# Designing a minibinder against a fungal NAD(P)-binding protein

The starting design is a 77-residue minibinder that lays one strand and the following loop along an NAD(P)-binding protein from leotiomyceta.

Starting design: MTTETIYLEPTDKPNRFAGQLNYDDGSWIYVEAWLDDDGRFEHKLQVSDPDRFRDIESSVVIDEDDDEGIRVRFRFA

Target: MSLYLLTGAARGIGLEIARQLTSNSSTTVIAIVRTISHELADLEKQRPNLHIIISDLSSLDKIANIGIQLPTILRDRKITHVINNAAIVAGPDSHPLALSAFDFTENMAINVLAPAKVVEAALPFLSSDGIIVNITSGIASLELVTNGTIPPNVTAYSISKAALNMYTVHLAMHLKGKNRVVCLDPGHVKTRLGGNGASVETSDSAKGVIAVVEGLSNDEVGDKETGRARFLNFLGEEVPW

Binder V60, in the fifth strand, and I62, just beyond it, form backbone hydrogen bonds with target loop residues G91 and V89, respectively. Between them, binder V61 rests against target I88 and A90. Binder T3, S59, R73 and R75 gather around F102 on a target helix, while the binder's acidic loop residues D66, D67 and E68 form salt bridges with target R11 or R34.

All structures and binding effects here are computed, and experiments could show otherwise. Each design is made from the running best, initially the starting design, and replacements carry forward only when they improve on it.

1. What does the binder replacement E64W do? Prediction: It is expected to hurt. E64, in the binder's loop, only grazes target A87 and T191, and with tryptophan there the binder cannot be placed reliably. The large ring may be hard to fit, but there are no dependable new contacts to confirm this.

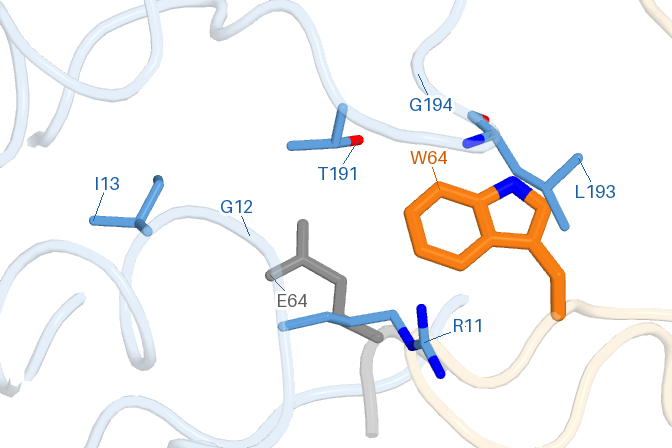
E64W near target R11, I13, T191 and L193, with the old side chain gray, the new one orange and target residues blue. Here and below, any dashes link polar atoms that lie close in one sampled model; the discussion ignores those that don't recur across predictions.

2. How does R73P, in the binder's sixth strand, affect the design? Prediction: It comes out about level and is not kept. Arginine lies against target F102 and E106 and forms a salt bridge with the latter, whereas proline retains only the F102 contact. That suggests the salt bridge adds little here, as is common for charge pairs open to water.

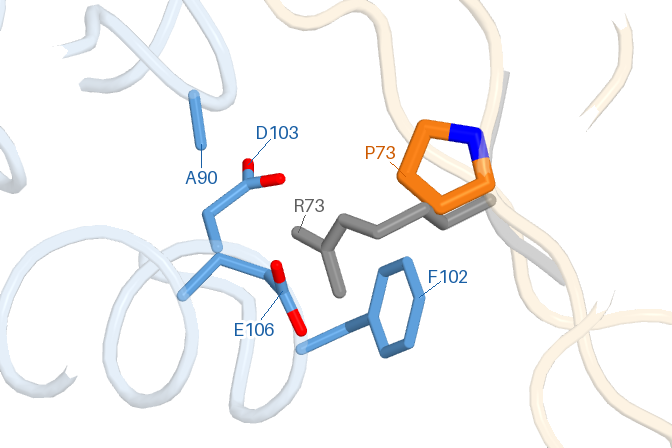
R73P beside target F102, D103 and E106.

3. What follows from combining R40N in the binder's fourth strand with D67W in its loop? Prediction: Expected affinity is essentially unchanged, so neither carries forward. Binder position 40 loses its contact with target D93. Position 67 trades a salt bridge with target R11 for contact with target T191 and L193. The new packing may offset the losses, or each change may simply matter little.

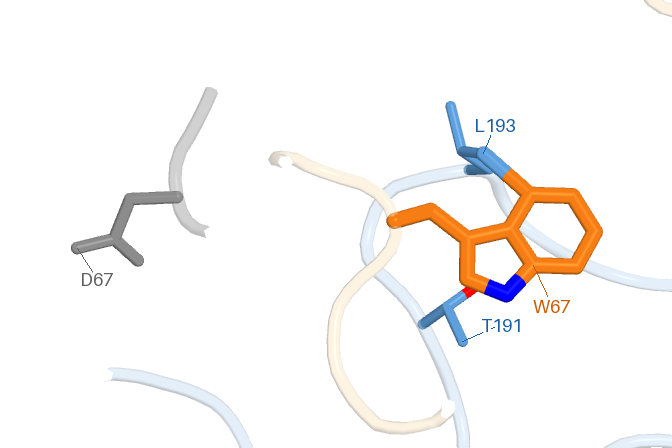
D67W with target T191 and L193.

4. Suppose the binder's fifth strand takes both E57L and V60L: how does it fare? Prediction: The pair gives a predicted loss. Originally, binder E57 brushes target F102, while V60 bonds to the backbone of target G91 and sits against P92. The new design has no trustworthy placement, so its contacts cannot explain the result, and neither leucine can be singled out.

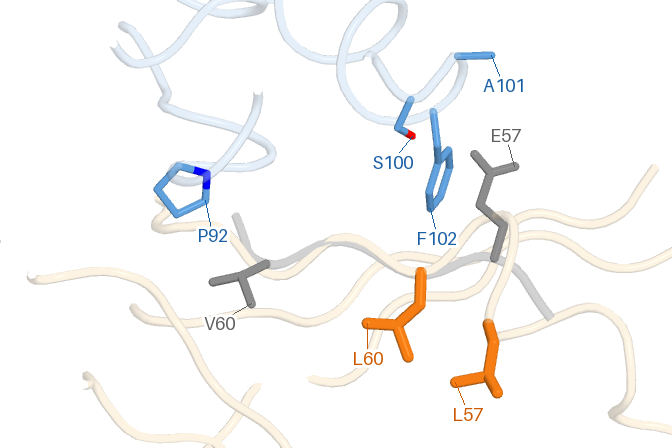
V60L and E57L near target P92, S100, A101 and F102.

5. What is the effect of D63L together with D66W in the binder's loop? Prediction: This design comes out behind. Binder D63 has only glancing contact with target A87 and I88, but D66 makes a salt bridge with target R34 and a backbone hydrogen bond to R192. Removing that charge while adding bulk could be costly, though the new binding arrangement is too uncertain to tell.

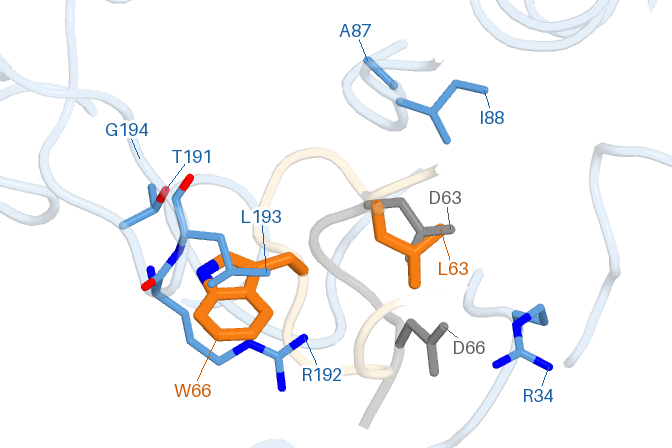
D66W and D63L among target R34, A87, I88 and R192.

6. How do Y7K and S59Y, in the binder's first and fifth strands, compare with the running best? Prediction: They make no clear difference and are set aside. Binder position 7 loses a faint contact with target R34. Binder S59 hydrogen-bonds to target D103 and the G91 backbone; tyrosine bonds instead to target E106 and the F102 backbone, and lies across A90, G91, F102 and D103. One set of polar contacts seems to substitute for another.

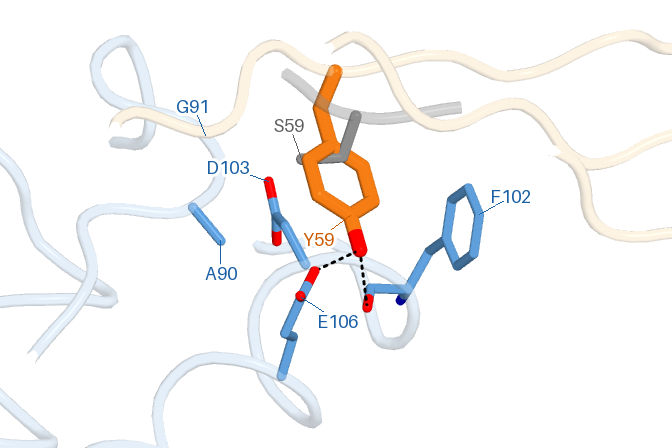
S59Y with target A90, G91, F102, D103 and E106.

7. What happens when the binder carries V60Y and D63L? Prediction: The predicted effect is negative. The fit of binder V60 against target G91 and P92 gives way to an uncertain placement of the whole binder. Tyrosine may be too large beside that backbone pairing, but D63L also appears in design 5 and could share the responsibility.

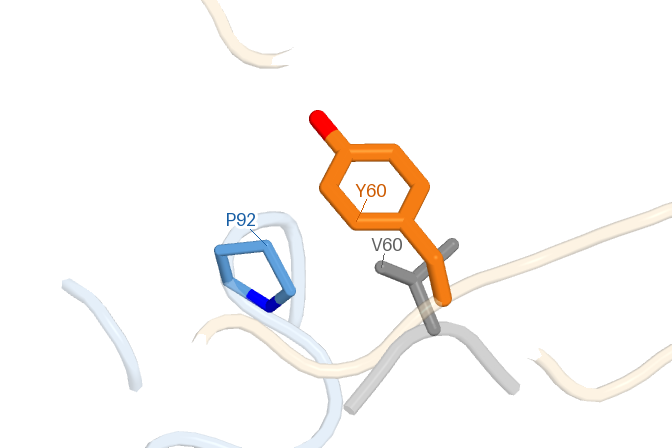
V60Y next to target P92.

8. What does E64S change in the binder's loop? Prediction: The result is roughly a tie, and the starting design remains the running best. Serine hydrogen-bonds to the backbone of target A87, which glutamate only skims. Elsewhere, binder R71 gains a salt bridge with target E106, but binder F41 leaves target P92 and binder D67 approaches the like-charged target E39. These changes may cancel.

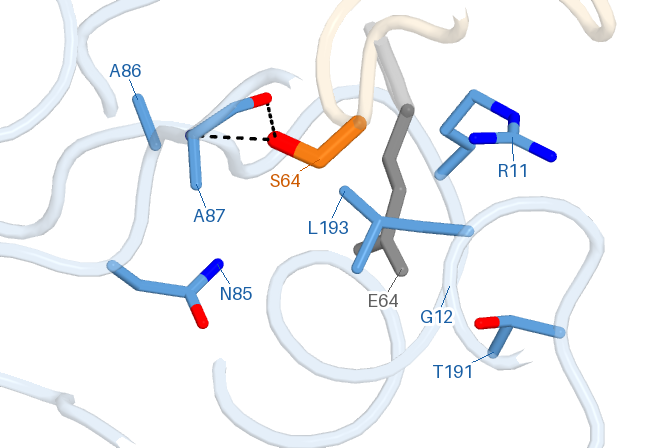
E64S near target N85, A86, A87 and T191.

9. How does E64P fare at the same binder position? Prediction: It brings a predicted gain and becomes the running best. In place of glutamate's marginal contacts, proline nestles against target A87, I88, V89 and Y157. Binder I62 also gains contact with target V89 and P92, and binder D65 bonds to the backbone of target I13. A compact, nonpolar ring that restrains the loop plausibly suits this patch better than polar serine or bulky tryptophan.

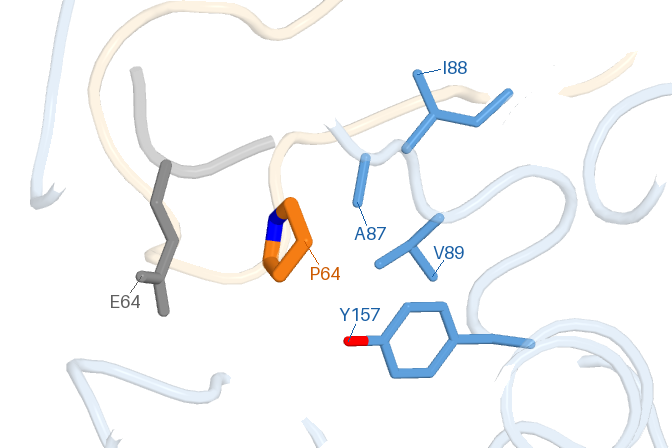
E64P with target A87, I88, V89 and Y157.

10. What results from V61I in the binder's fifth strand combined with the reversal P64E? Prediction: Together they are expected to reduce affinity. Isoleucine keeps valine's contacts with target I88 and A90 and also reaches E106. Glutamate hydrogen-bonds to target A87 and Y157 but lacks proline's contact with I88 and V89. The binder shifts, and its I62 no longer packs against target V89. Losing proline is a likely cost, although the larger residue at 61 may contribute.

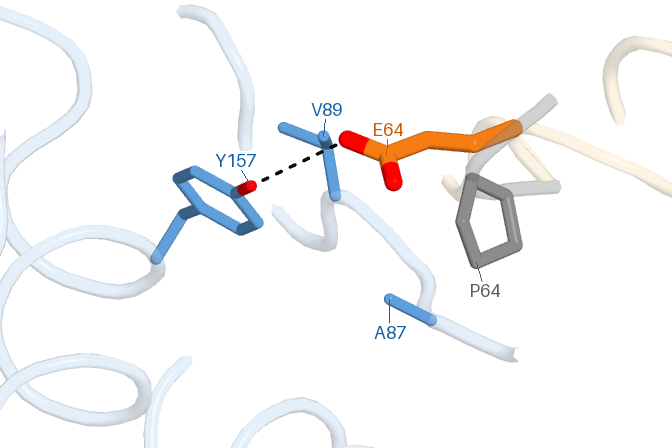
P64E beside target A87, V89 and Y157.

11. What does the binder replacement V60Q do alone? Prediction: It comes out behind the running best. Glutamine preserves both the backbone bond with target G91 and the contact with P92, so the contacts do not explain the loss. Valine's compact, strand-favoring shape may matter, which would also fit the designs containing leucine or tyrosine here.

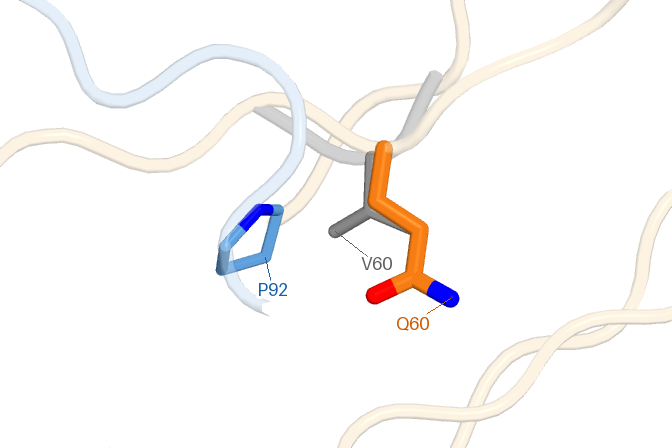
V60Q alongside target P92.

12. How does the design respond to E57Y in the binder's fifth strand? Prediction: The replacement is expected to hurt. In the running best, binder E57 leans against target F102, while tyrosine finds no lasting partner on the target. An aromatic ring placed near another does not necessarily stack with it, and the lost contact may account for the decline.

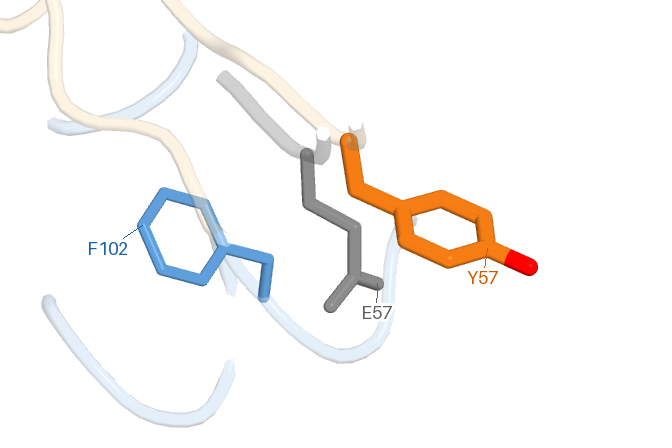
E57Y near target F102.

13. What is the effect of V61A, in the same binder strand? Prediction: A large predicted gain makes this the running best, now holding A61 and P64. Alanine touches target I88 and A90 just as valine does. Binder R71 newly reaches target I88, while binder E68 moves near the like-charged target E39. These contacts hardly explain so large an effect. A smaller side chain may let the strand settle more comfortably against the target loop, consistent with the loss in the design containing isoleucine.

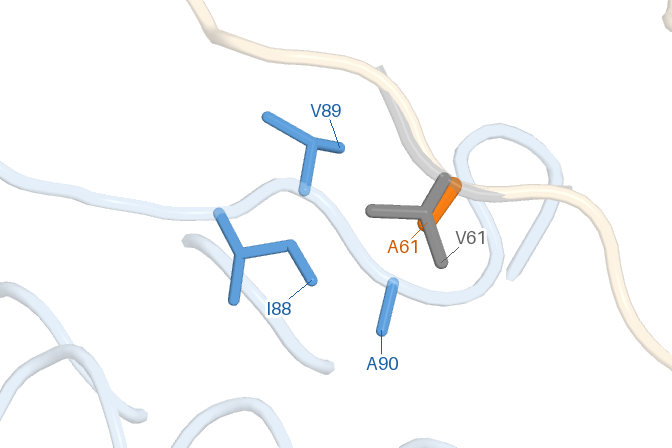
V61A with target I88, V89 and A90.

14. Does R40K, in the binder's fourth strand, change anything? Prediction: The predicted effect is neutral, and arginine stays. Lysine keeps the positive charge and the contact with target D93, while binder T3 picks up a contact with target F102. Alongside the level result for the design containing R40N, this suggests a tolerant position.

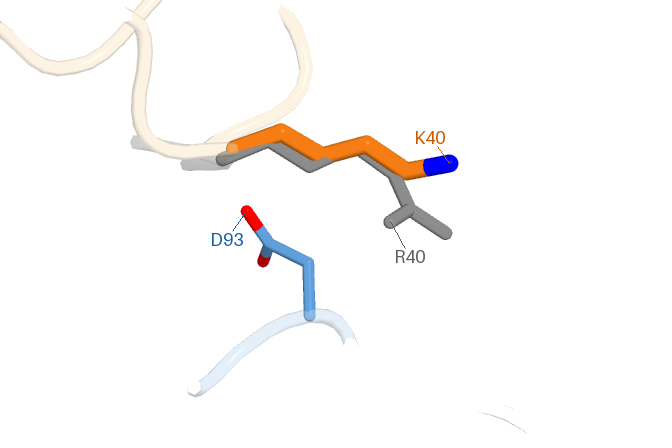
R40K beside target D93.

15. What comes of F17W in the binder's second strand? Prediction: Modelled affinity holds about steady, so phenylalanine is retained. Either ring rests on target L193, and binder T3 again gains contact with target F102. The larger ring finds no additional partner, suggesting that phenylalanine already covers the useful surface.

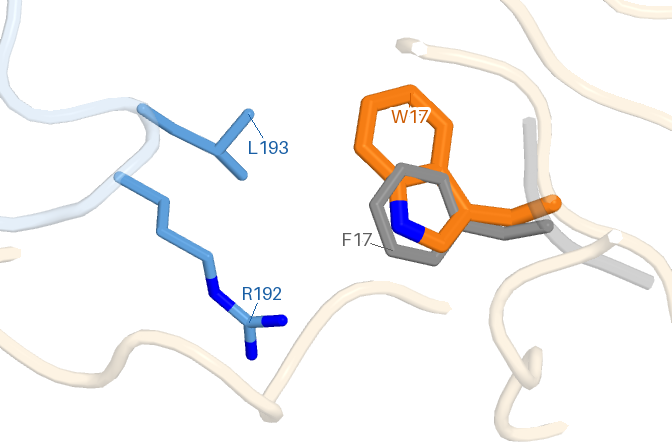
F17W near target R192 and L193.

16. How does S59V, in the binder's fifth strand, compare? Prediction: It is expected to reduce affinity sharply. Serine touches target F102 and hydrogen-bonds to D103. Valine touches both, plus target A90, but cannot form that bond. Binder D65 also loses contact with target V189, and binder D67 its bond to the target R192 backbone. Since the earlier design containing tyrosine holds level, size alone is an unlikely cause; a branched side chain with no hydroxyl may sit poorly beside the target's acidic residues.

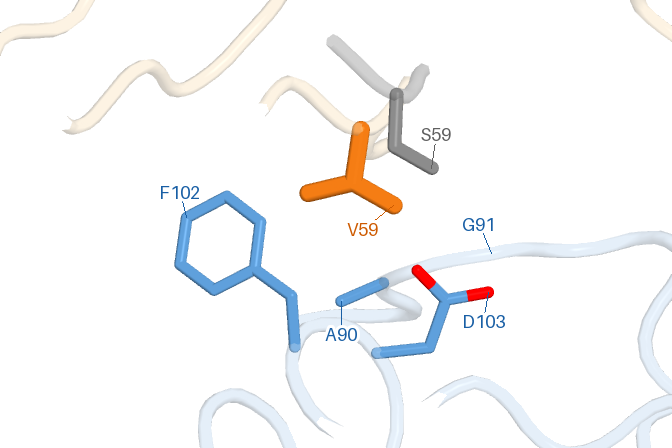
S59V among target A90, G91, F102 and D103.

17. What happens with E57D in that binder strand? Prediction: There is a predicted loss. Aspartate keeps the charge but is one methylene shorter, and glutamate's contact with target F102 dwindles to a graze. As tyrosine also loses this contact, glutamate's reach and flexibility seem to matter more than charge alone.

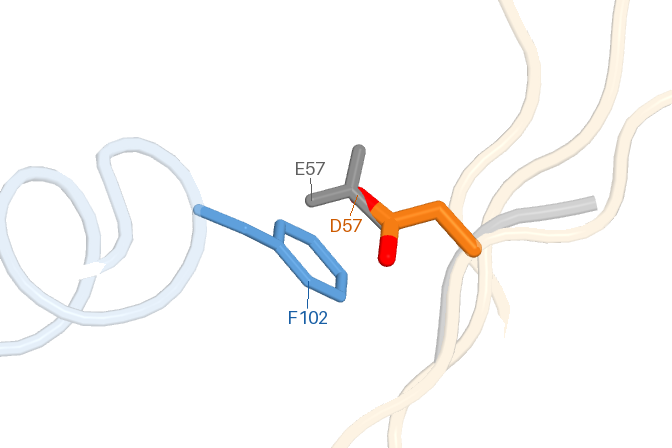
E57D next to target F102.

18. What do the binder loop replacements D65S and I70L do together? Prediction: They come out ahead, and both are kept. Serine stays against target I13 but gives up aspartate's hydrogen bond to that residue's backbone and its contact with target V189. Leucine reaches target L193, where isoleucine has no consistent contact, and binder T3 meets target F102. Added nonpolar contact is a plausible reason, but neither replacement is tested alone.

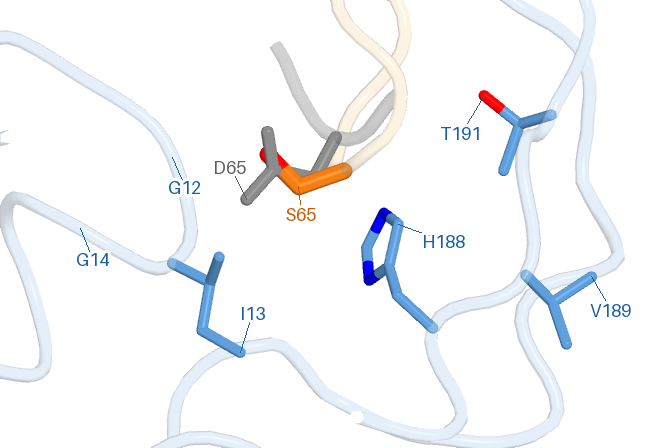
D65S with target G12, I13, V189 and T191.

The best design overall carries V61A, E64P, D65S and I70L. It comes out far ahead of the start in the prediction, and its interface is modelled with confidence.

Final design: MTTETIYLEPTDKPNRFAGQLNYDDGSWIYVEAWLDDDGRFEHKLQVSDPDRFRDIESSVAIDPSDDEGLRVRFRFA

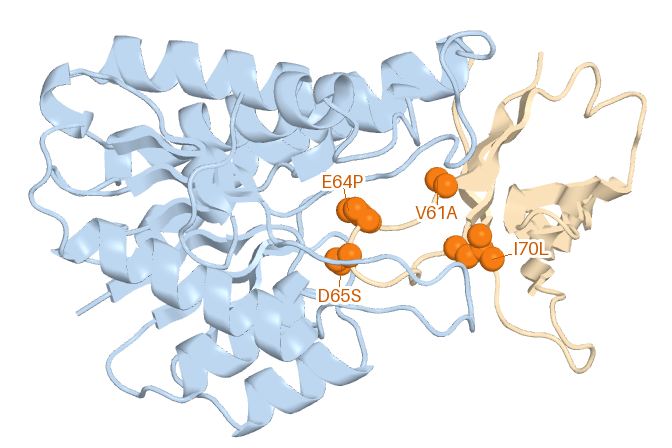
The final complex, with the target pale blue, the binder pale orange and the side chains that differ from the start shown as orange spheres.

For this target, the predictions favor a binder whose positions 60 and 62 pair backbone to backbone with target G91 and V89, with compact side chains around that pairing. These are valine at 60 against target P92, alanine at 61 against target I88 and A90, and proline at 64 against target A87, V89 and Y157. Alanine and proline have the clearest support, since each gives a predicted gain on its own.

Around target F102, the predictions favor glutamate at binder position 57 and a hydrogen-bonding side chain at 59, such as serine directed at target D103. In the final model, binder F17, F41 and L70 supply nonpolar contact with target L193, while binder D67 hydrogen-bonds along target T191 to L193. Binder S65 and L70 are supported only as a pair, and positions 17, 40 and 73 tolerate the replacements tried.

On the binder, the predictions argue against valine at 59, tyrosine or aspartate at 57, tryptophan at 64 and glutamine at 60. With less certainty, because the replacements come in pairs, they also discourage other large side chains at 60 and 61, and bulky nonpolar residues in place of the loop aspartates at 63 and 66.